Side-chain changes in a minibinder against heme-binding protein

The target was heme-binding protein: MAETRSVFYSSPTAPQRVAPTSKTPENTMQNRLATIAAFTLSLIATAASAEGVRTEKNISLDLATQIAAQTVATCTANGYAVTATVVDRAGTVRAVQRADNAGPHTLEASRLKAYTSASAKNTTLAMMEGAQKNPAAANLVNIPGYLLLGGGVPVKVGNEVIGAVGVGGAPGGHLDEQCAVAGIAKVQDLLK

The starting binder had 63 residues: SLSLDEQFARLREKFGSDEEVEAARQLFRLLYGPDSDYAKQFGLNLDEEEFDRKFANYFLGNQ

Computed backbone of the complex, before any changes:
């Protein structure tokens, strides 16, 4: 609940423009003064909008916990025992849920997929495909902490990545990813 | 293979409601849709029917 509001710096387009009446200099002077005042107010508001502090959206614990739970539940319904790890926008762990019988390797695999997805702002499956198709991307696998296996999905509000989900344990990275997409969709109303 | 209408009927059964299917569809559109970074990166030019079939296949596993 700590949203910092920017100083108001712009005005919408002024409402109706009244056509000036054809009258002697008094009317013209009054119209010119009104025009100048409106113009100067707009310029002043625009100039006052600079700020030195950025506000960025980040995933909350409650949202992260719900996404992890829905992701594991989705995979369980599909017959897969997985771990879902949710990280914040910086790739730092916020929630982990490991299903019964999910292999212990899924803890680290899900974390790395989530980290990779948050860092690159892309699904890890798309990144794997890109690395296989484009030699310029082939060495992304060498970045410490990156894992280019399907199952990492960014969590977005609009175009802003606020965190990511990583999933390990299904019998294919695309199946891991499906659980995350469905799990995020279940809580779509919370992504505001 | 199923028709697109049949695929969406299966998605409604899987997700439980049209609202949940649409939520998943909108998230999939952000990730892989015609205006996504993915589509730009790979030079994909999907029309809406191609997109909807890709979305349905994604969850149904149809070949």
């Amino acid at each position: 609940m700590a949203e910092t509001r920017s100083v108001f710096y712009s005005s919408p387009t002024a409402p109706q423009r009244v056509a000036p009446t054809s009258k002697t200099p008094e009317n013209t002077m009054q119209n010119r003064l009104a025009t100048i005042a409106a113009f100067t107010l707009s310029l002043i508001a625009t100039a006052a909008s600079a700020e030195g502090v950025r506000t960025e959206k980040n995933i909350s614990l409650d949202l992260a916990t719900q996404i992890a739970a829905q992701t594991v539940a989705t995979c369980t319904a599909n017959g897969y025992a997985v771990t879902a790890t949710v990280v914040d926008r910086a790739g730092t762990v916020r929630a982990v849920q490991r299903a019964d019988n999910a292999g212990p390797h899924t803890l680290e695999a899900s974390r790395l997929k989530a980290y990779t997805s948050a860092s690159a702002k892309n699904t890890t499956l798309a990144m794997m495909e890109g690395a296989q198709k484009n030699p310029a991307a082939a060495n992304l696998v060498n970045i410490p902490g990156y894992l280019l296996l399907g199952g990492g999905v960014p969590v977005k509000v609009g175009n802003e990545v606020i965190g990511a989900v990583g999933v390990g344990g299904a019998p294919g990275g695309h199946l891991d990813e499906q659980c995350a997409v469905a799990g995020i969709a279940k809580v779509q109303d919370l992504l505001k | 293979s199923l028709s697109l209408d049949e695929q969406f009927a299966r998605l409604r059964e899987k997700f439980g409601s049209d609202e949940e299917v649409e939520a998943a569809r909108q998230l999939f559109r952000l990730l892989y849709g015609p205006d996504s970074d993915y589509a730009k990166q790979f030079g994909l030019n999907l029309d809406e029917e191609e997109f909807d079939r890709k979305f349905a296949n994604y969850f149904l596993g149809n070949q």

All structures and binding effects described here were computed, and experiments would be needed to confirm them.

The first design combined A24->L, L31->F, Y32->L and Y58->E. In binder helix 2, A24 had grazed target A185, L31 had rested on target T123, V153 and P154, and Y32 had hydrogen-bonded to target T123 and E177. In helix 4, Y58 had hydrogen-bonded to target E177 and Q178. This binder was predicted to bind far more weakly than the start, which was kept. No reliable pose emerged, but glutamate at position 58 may have been repelled by the target's acidic E177.

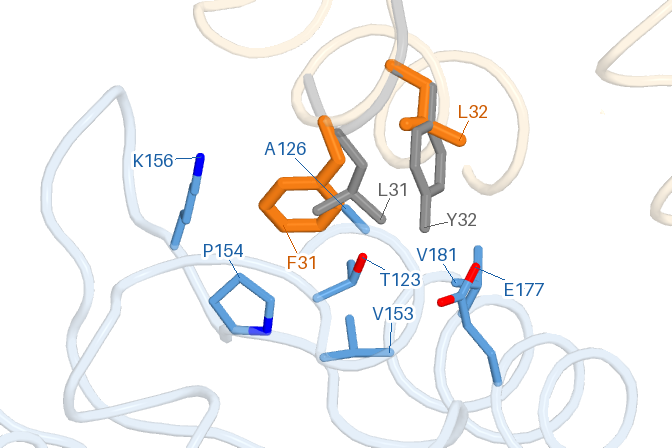
Binder changes L31->F and Y32->L (old side chains gray, new ones orange) are overlaid on the earlier pose near target T123, V153, P154 and E177 (blue). Only one of the repeated predictions is pictured each time, with dashes for its possible hydrogen bonds; the discussion ignores those that don't recur across predictions.

The next design carried F8->R, A23->M, A24->V and F59->Y. Binder F8 had lacked a steady contact, A23 had lain against target A185 and Q188, A24 had grazed A185, and F59 had met target Q178 and V181. Compared with the start, the changes produced tighter predicted binding, and all were carried forward. Y59 hydrogen-bonded to the target's Q178 backbone and V24 packed against A185, while M23 made only light contact and R8 no steady one. Binder L27 and L30 gained contacts with target A185 and K156, respectively, whereas F15 and Y58 lost some packing. The added hydroxyl and larger valine may have helped, but neither was tested alone.

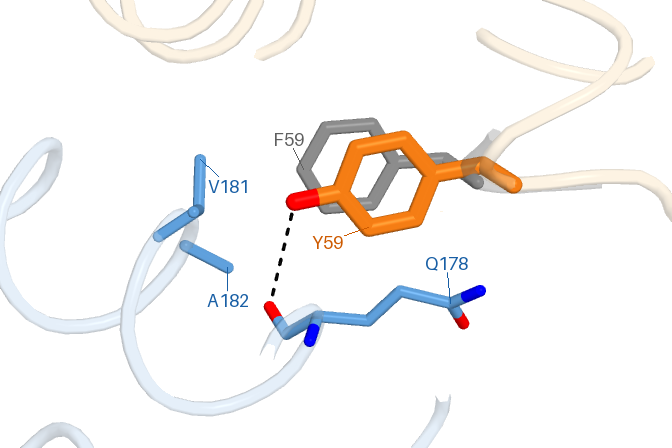
Binder change F59->Y is shown with target Q178, V181 and A182.

Q41->M replaced a binder residue in helix 3 that had brushed target N122 and G130. The models indicated that it likely left complex formation unaffected, and it was not kept. Methionine brushed the same residues and target A126, probably too lightly to matter.

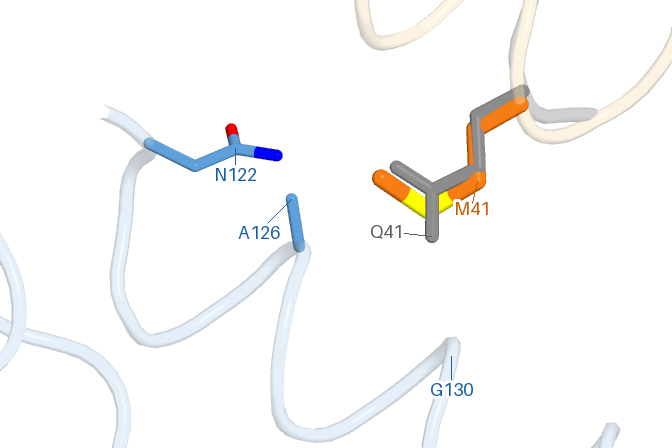
Binder change Q41->M is shown with target N122, A126 and G130.

L27->M, L31->I, Y58->F and Y59->L were evaluated together. Binder L27 had covered target V181, I184 and A185, L31 had covered target T123, V153 and P154, and the tyrosines had hydrogen-bonded to target E177 and Q178. This binder was predicted to bind far more weakly than the best design so far and was set aside. It could not be placed reliably. Removing both tyrosine hydroxyls may have cost hydrogen bonds, although altered packing could also have contributed.

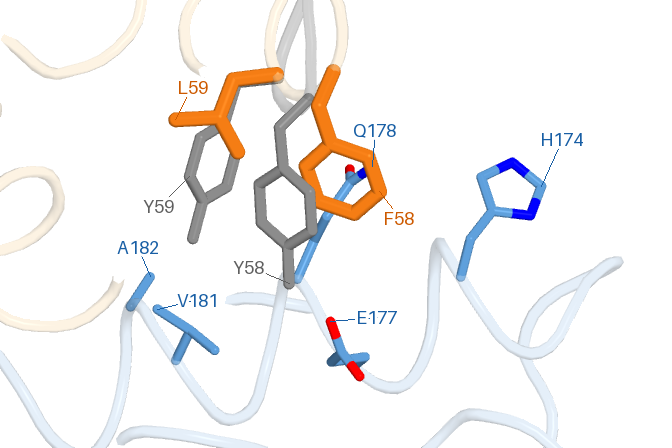
Binder changes Y58->F and Y59->L are overlaid on the earlier pose near target E177, Q178 and A182.

Another design combined F15->I, V24->Y and L27->W. Binder F15 had skimmed target A182, V24 had met target A185, and L27 had covered target V181, I184 and A185. Compared with the best design so far, these changes produced much looser predicted binding and were dropped. I15 had no steady contact, Y24 lay on target A182 and A185, and W27 met target I184, A185 and L191 and hydrogen-bonded to Q188. However, binder E20 lost its salt bridge to target K186, and Y59 lost its bond to the target backbone. The bulky rings may have shifted the binder away from those partners.

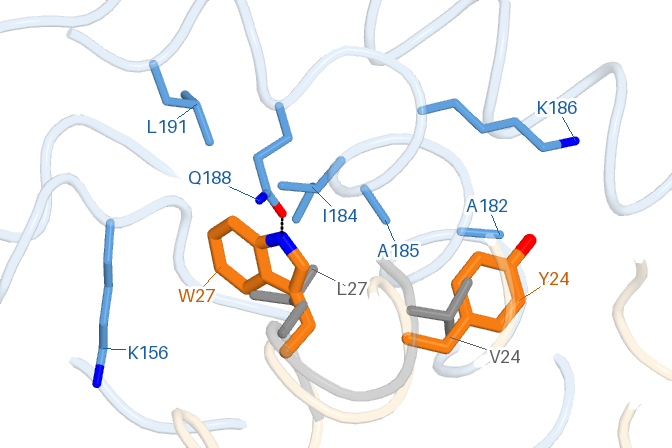
Binder changes L27->W and V24->Y are shown with target A182, I184, A185, Q188 and L191.

F28->W, Y38->F, Q41->R and Y58->F came next. Binder F28 had grazed target V181, and Q41 had brushed target N122 and G130. Y38 had rested on target A126 and hydrogen-bonded to E129, while Y58 had bonded to target E177 and Q178. The set was predicted to strongly disfavor complex formation and was not kept. No dependable pose was found. Phenylalanine lacks the hydroxyl that tyrosine offers to glutamate, which may explain part of the loss.

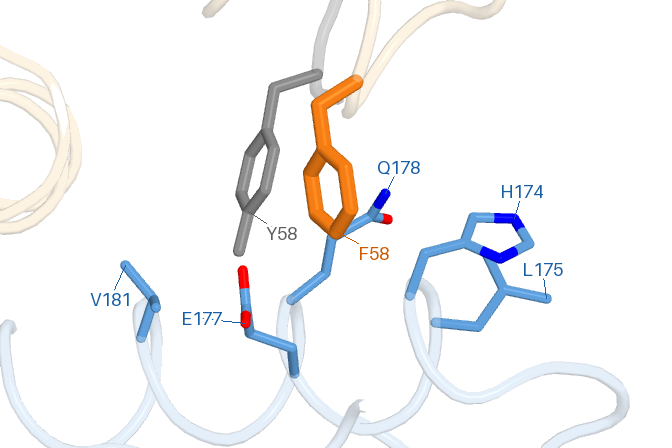
Binder change Y58->F is overlaid on the earlier pose near target E177 and Q178.

V24->W, L27->V, L30->E and Y58->N were then evaluated. Binder V24 and L27 had together covered target V181, I184 and A185, L30 had met target K156, and Y58 had bonded to target E177 and Q178. This binder was expected to bind far more weakly than the best design so far and was discarded. Its placement was uncertain. Tryptophan may have crowded the target helix, and asparagine was probably too short to replace tyrosine.

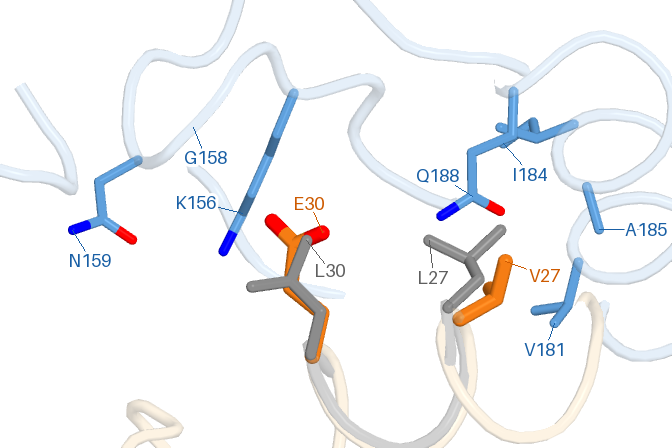
Binder changes L27->V and L30->E are overlaid on the earlier pose near target K156, V181, I184 and A185.

L31->Y changed the binder leucine lying on target T123, V153 and P154. Compared with the best design so far, it produced roughly equivalent predicted binding, so leucine stayed. Tyrosine kept those contacts, reached target V181 and hydrogen-bonded to the P154 backbone. Binder M23 and Q41 also gained hydrogen bonds. The extra contacts brought no clear benefit, perhaps because burying polar groups carries a cost.

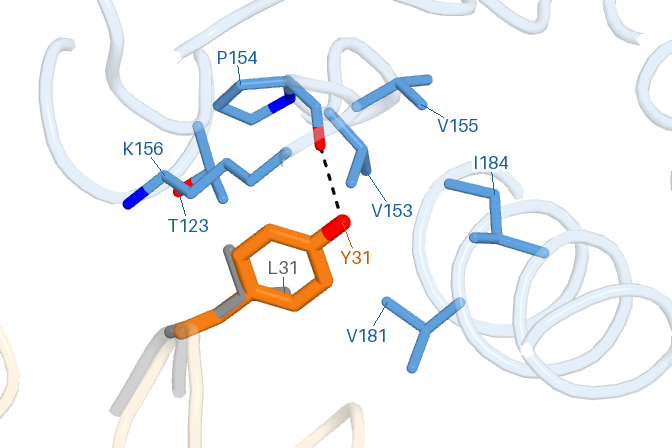
Binder change L31->Y is shown with target T123, V153, P154 and V181.

Y32->I replaced a binder tyrosine that had both packed against and hydrogen-bonded to target T123 and E177. In the models, this single change strongly disfavored complex formation, and Y32 was retained. No reliable pose remained. Isoleucine is shorter and has no hydroxyl, suggesting that the site depended on tyrosine's ring, its hydrogen bonds or both.

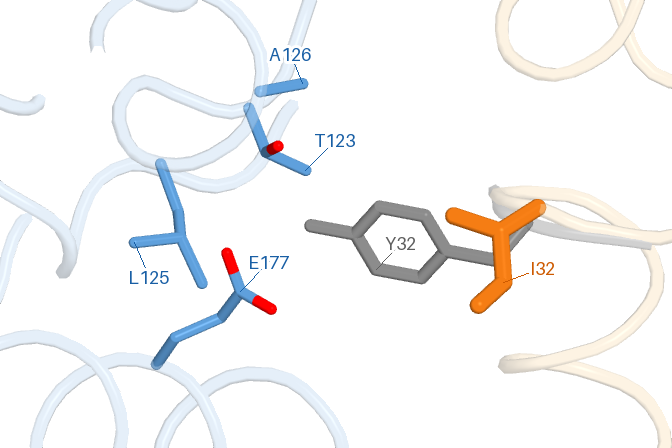
Binder change Y32->I is overlaid on the earlier pose near target T123 and E177.

E20->Y was evaluated in binder helix 2, where glutamate had formed a salt bridge with target K186. This binder was predicted to bind more strongly than the best design so far and replaced it. Tyrosine lay against target A185 and K186 and hydrogen-bonded to the A182 backbone. Covering this helix surface probably outweighed the salt bridge, since exposed charge pairs often contribute little in water.

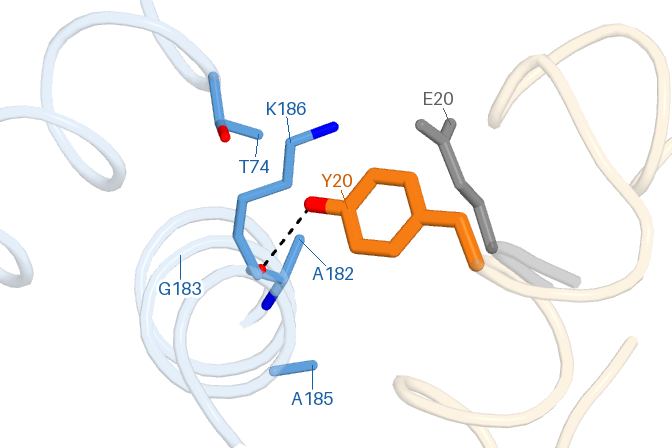
Binder change E20->Y is shown with target A182, A185 and K186.

The following design carried M23->A, L27->Q and D47->T. Binder M23 had by then rested on target A185, L27 had covered target V181, I184 and A185, and the loop residue D47 had lacked a steady contact. Compared with the best design so far, the changes produced tighter computed binding and were carried forward. Q27 packed against target I184, A185 and Q188 and hydrogen-bonded to Q188. A23 still met target A185, T47 made no steady contact, and binder L30 lost its packing against target K156. Glutamine may have suited this partly polar patch, though its effect was not isolated.

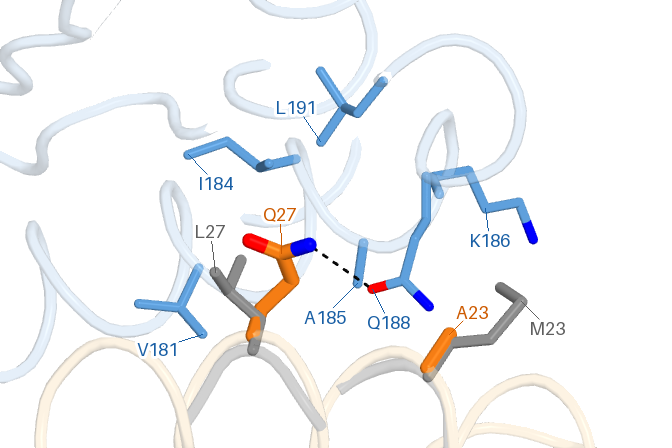
Binder changes L27->Q and M23->A are shown with target I184, A185 and Q188.

F42->M replaced a ring in binder helix 3 that had lain across target E129, G130 and K133. The calculations suggested that it left complex formation essentially unaffected, and F42 stayed. Methionine only grazed target K133, so the ring's packing probably contributed little.

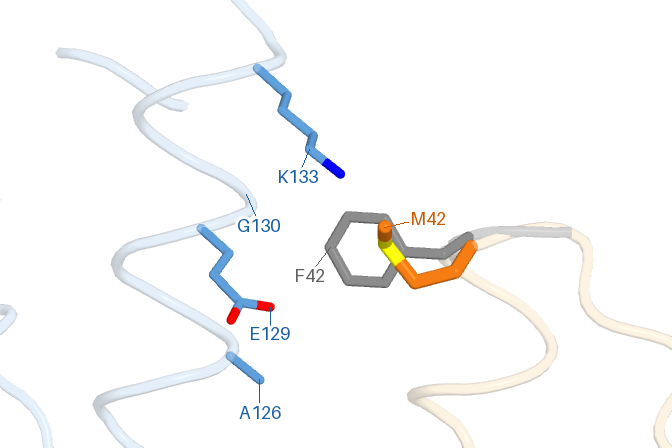
Binder change F42->M is shown with target E129, G130 and K133.

Y20->F was evaluated next. The binder's tyrosine had covered target A182, A185 and K186 and hydrogen-bonded to the A182 backbone. This binder was predicted to bind about as strongly as the best design so far, which was kept. Phenylalanine covered the same residues without the hydrogen bond, while binder A23 lost its packing against target A185. The ring therefore seemed to matter more than the hydroxyl.

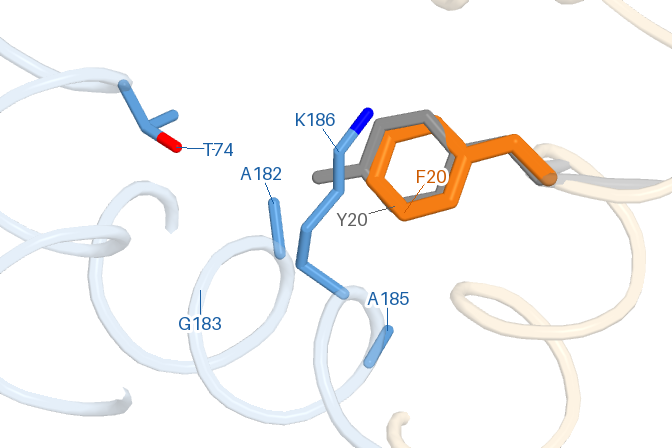
Binder change Y20->F is shown with target A182, A185 and K186.

A further design combined Q26->T, F28->M, F42->R and Y58->L. Binder Q26 had hydrogen-bonded to target Q188, F28 had grazed target V181, F42 had covered target E129, G130 and K133, and Y58 had bonded to target E177 and Q178. Compared with the best design so far, the set produced looser predicted binding and was dropped. M28 met target V181, and R42 bonded to the target's A126 backbone. T26 and L58 touched target Q188 and Q178, respectively, without hydrogen bonds. Losing those bonds, particularly the one to E177, may have outweighed the gains.

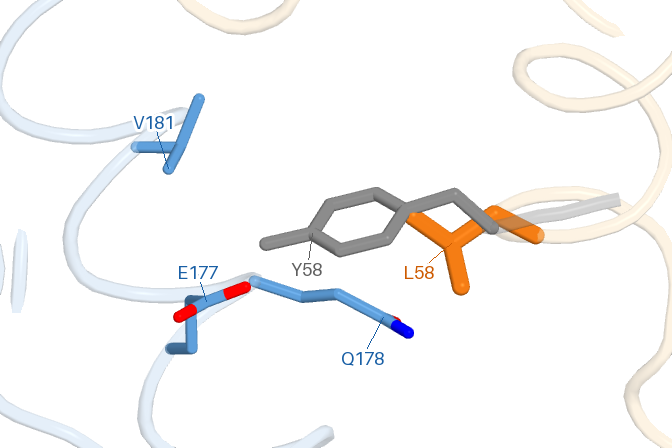
Binder change Y58->L is shown with target E177, Q178 and V181.

Y20->V, A23->Y, L31->S and Y59->Q were made together. Binder Y20 had covered target A182, A185 and K186, A23 had met A185, and L31 had lain on target T123, V153 and P154. Both tyrosines had bonded to the target's A182 backbone, and Y59 also to that of Q178. The changes were predicted to strongly disfavor complex formation and were not kept. No trustworthy pose was obtained. Smaller side chains at positions 20, 31 and 59 may have removed packing, while Y23 may have crowded the interface.

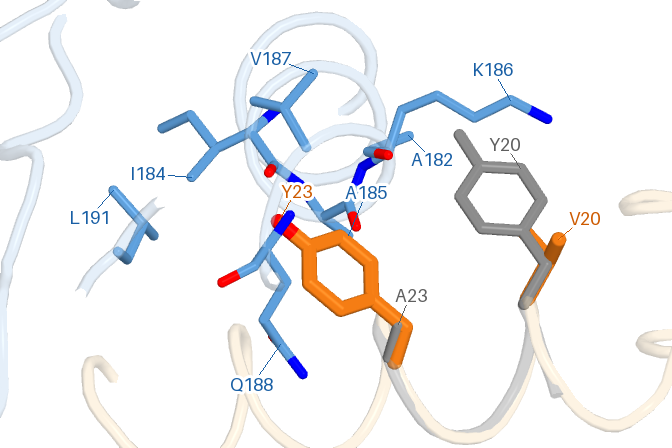
Binder changes A23->Y and Y20->V are overlaid on the earlier pose near target A182, A185, K186 and Q188.

The best design overall carried F8->R, E20->Y, A24->V, L27->Q, D47->T and F59->Y. It had a confidently modelled interface and was predicted to bind far more strongly than the start.

Its sequence was: SLSLDEQRARLREKFGSDEYVEAVRQQFRLLYGPDSDYAKQFGLNLTEEEFDRKFANYYLGNQ

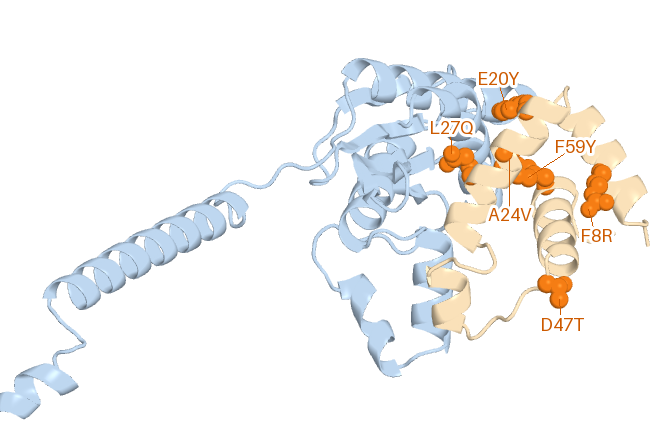
The final complex is shown with the target pale blue, the binder pale orange and side chains differing from the start as orange spheres.

Overall, the predictions favored binder tyrosines at positions 32 and 58, both hydrogen-bonded to target E177. Replacing Y32 alone with isoleucine was very costly, and every design lacking Y58 fared worse, though always alongside other changes. Along the target helix from Q178 to Q188, they favored an aromatic ring at binder position 20 and, on evidence from combined changes, alanine at 23, valine at 24, glutamine at 26 and 27, and tyrosine at 59. Binder position 31 accepted leucine or tyrosine, positions 41 and 42 tolerated methionine, and Y38, bonded to target E129, was never changed alone. The predictions argued against removing the tyrosines that met target E177 and, less certainly, against placing bulky rings at binder positions 23, 24 and 27.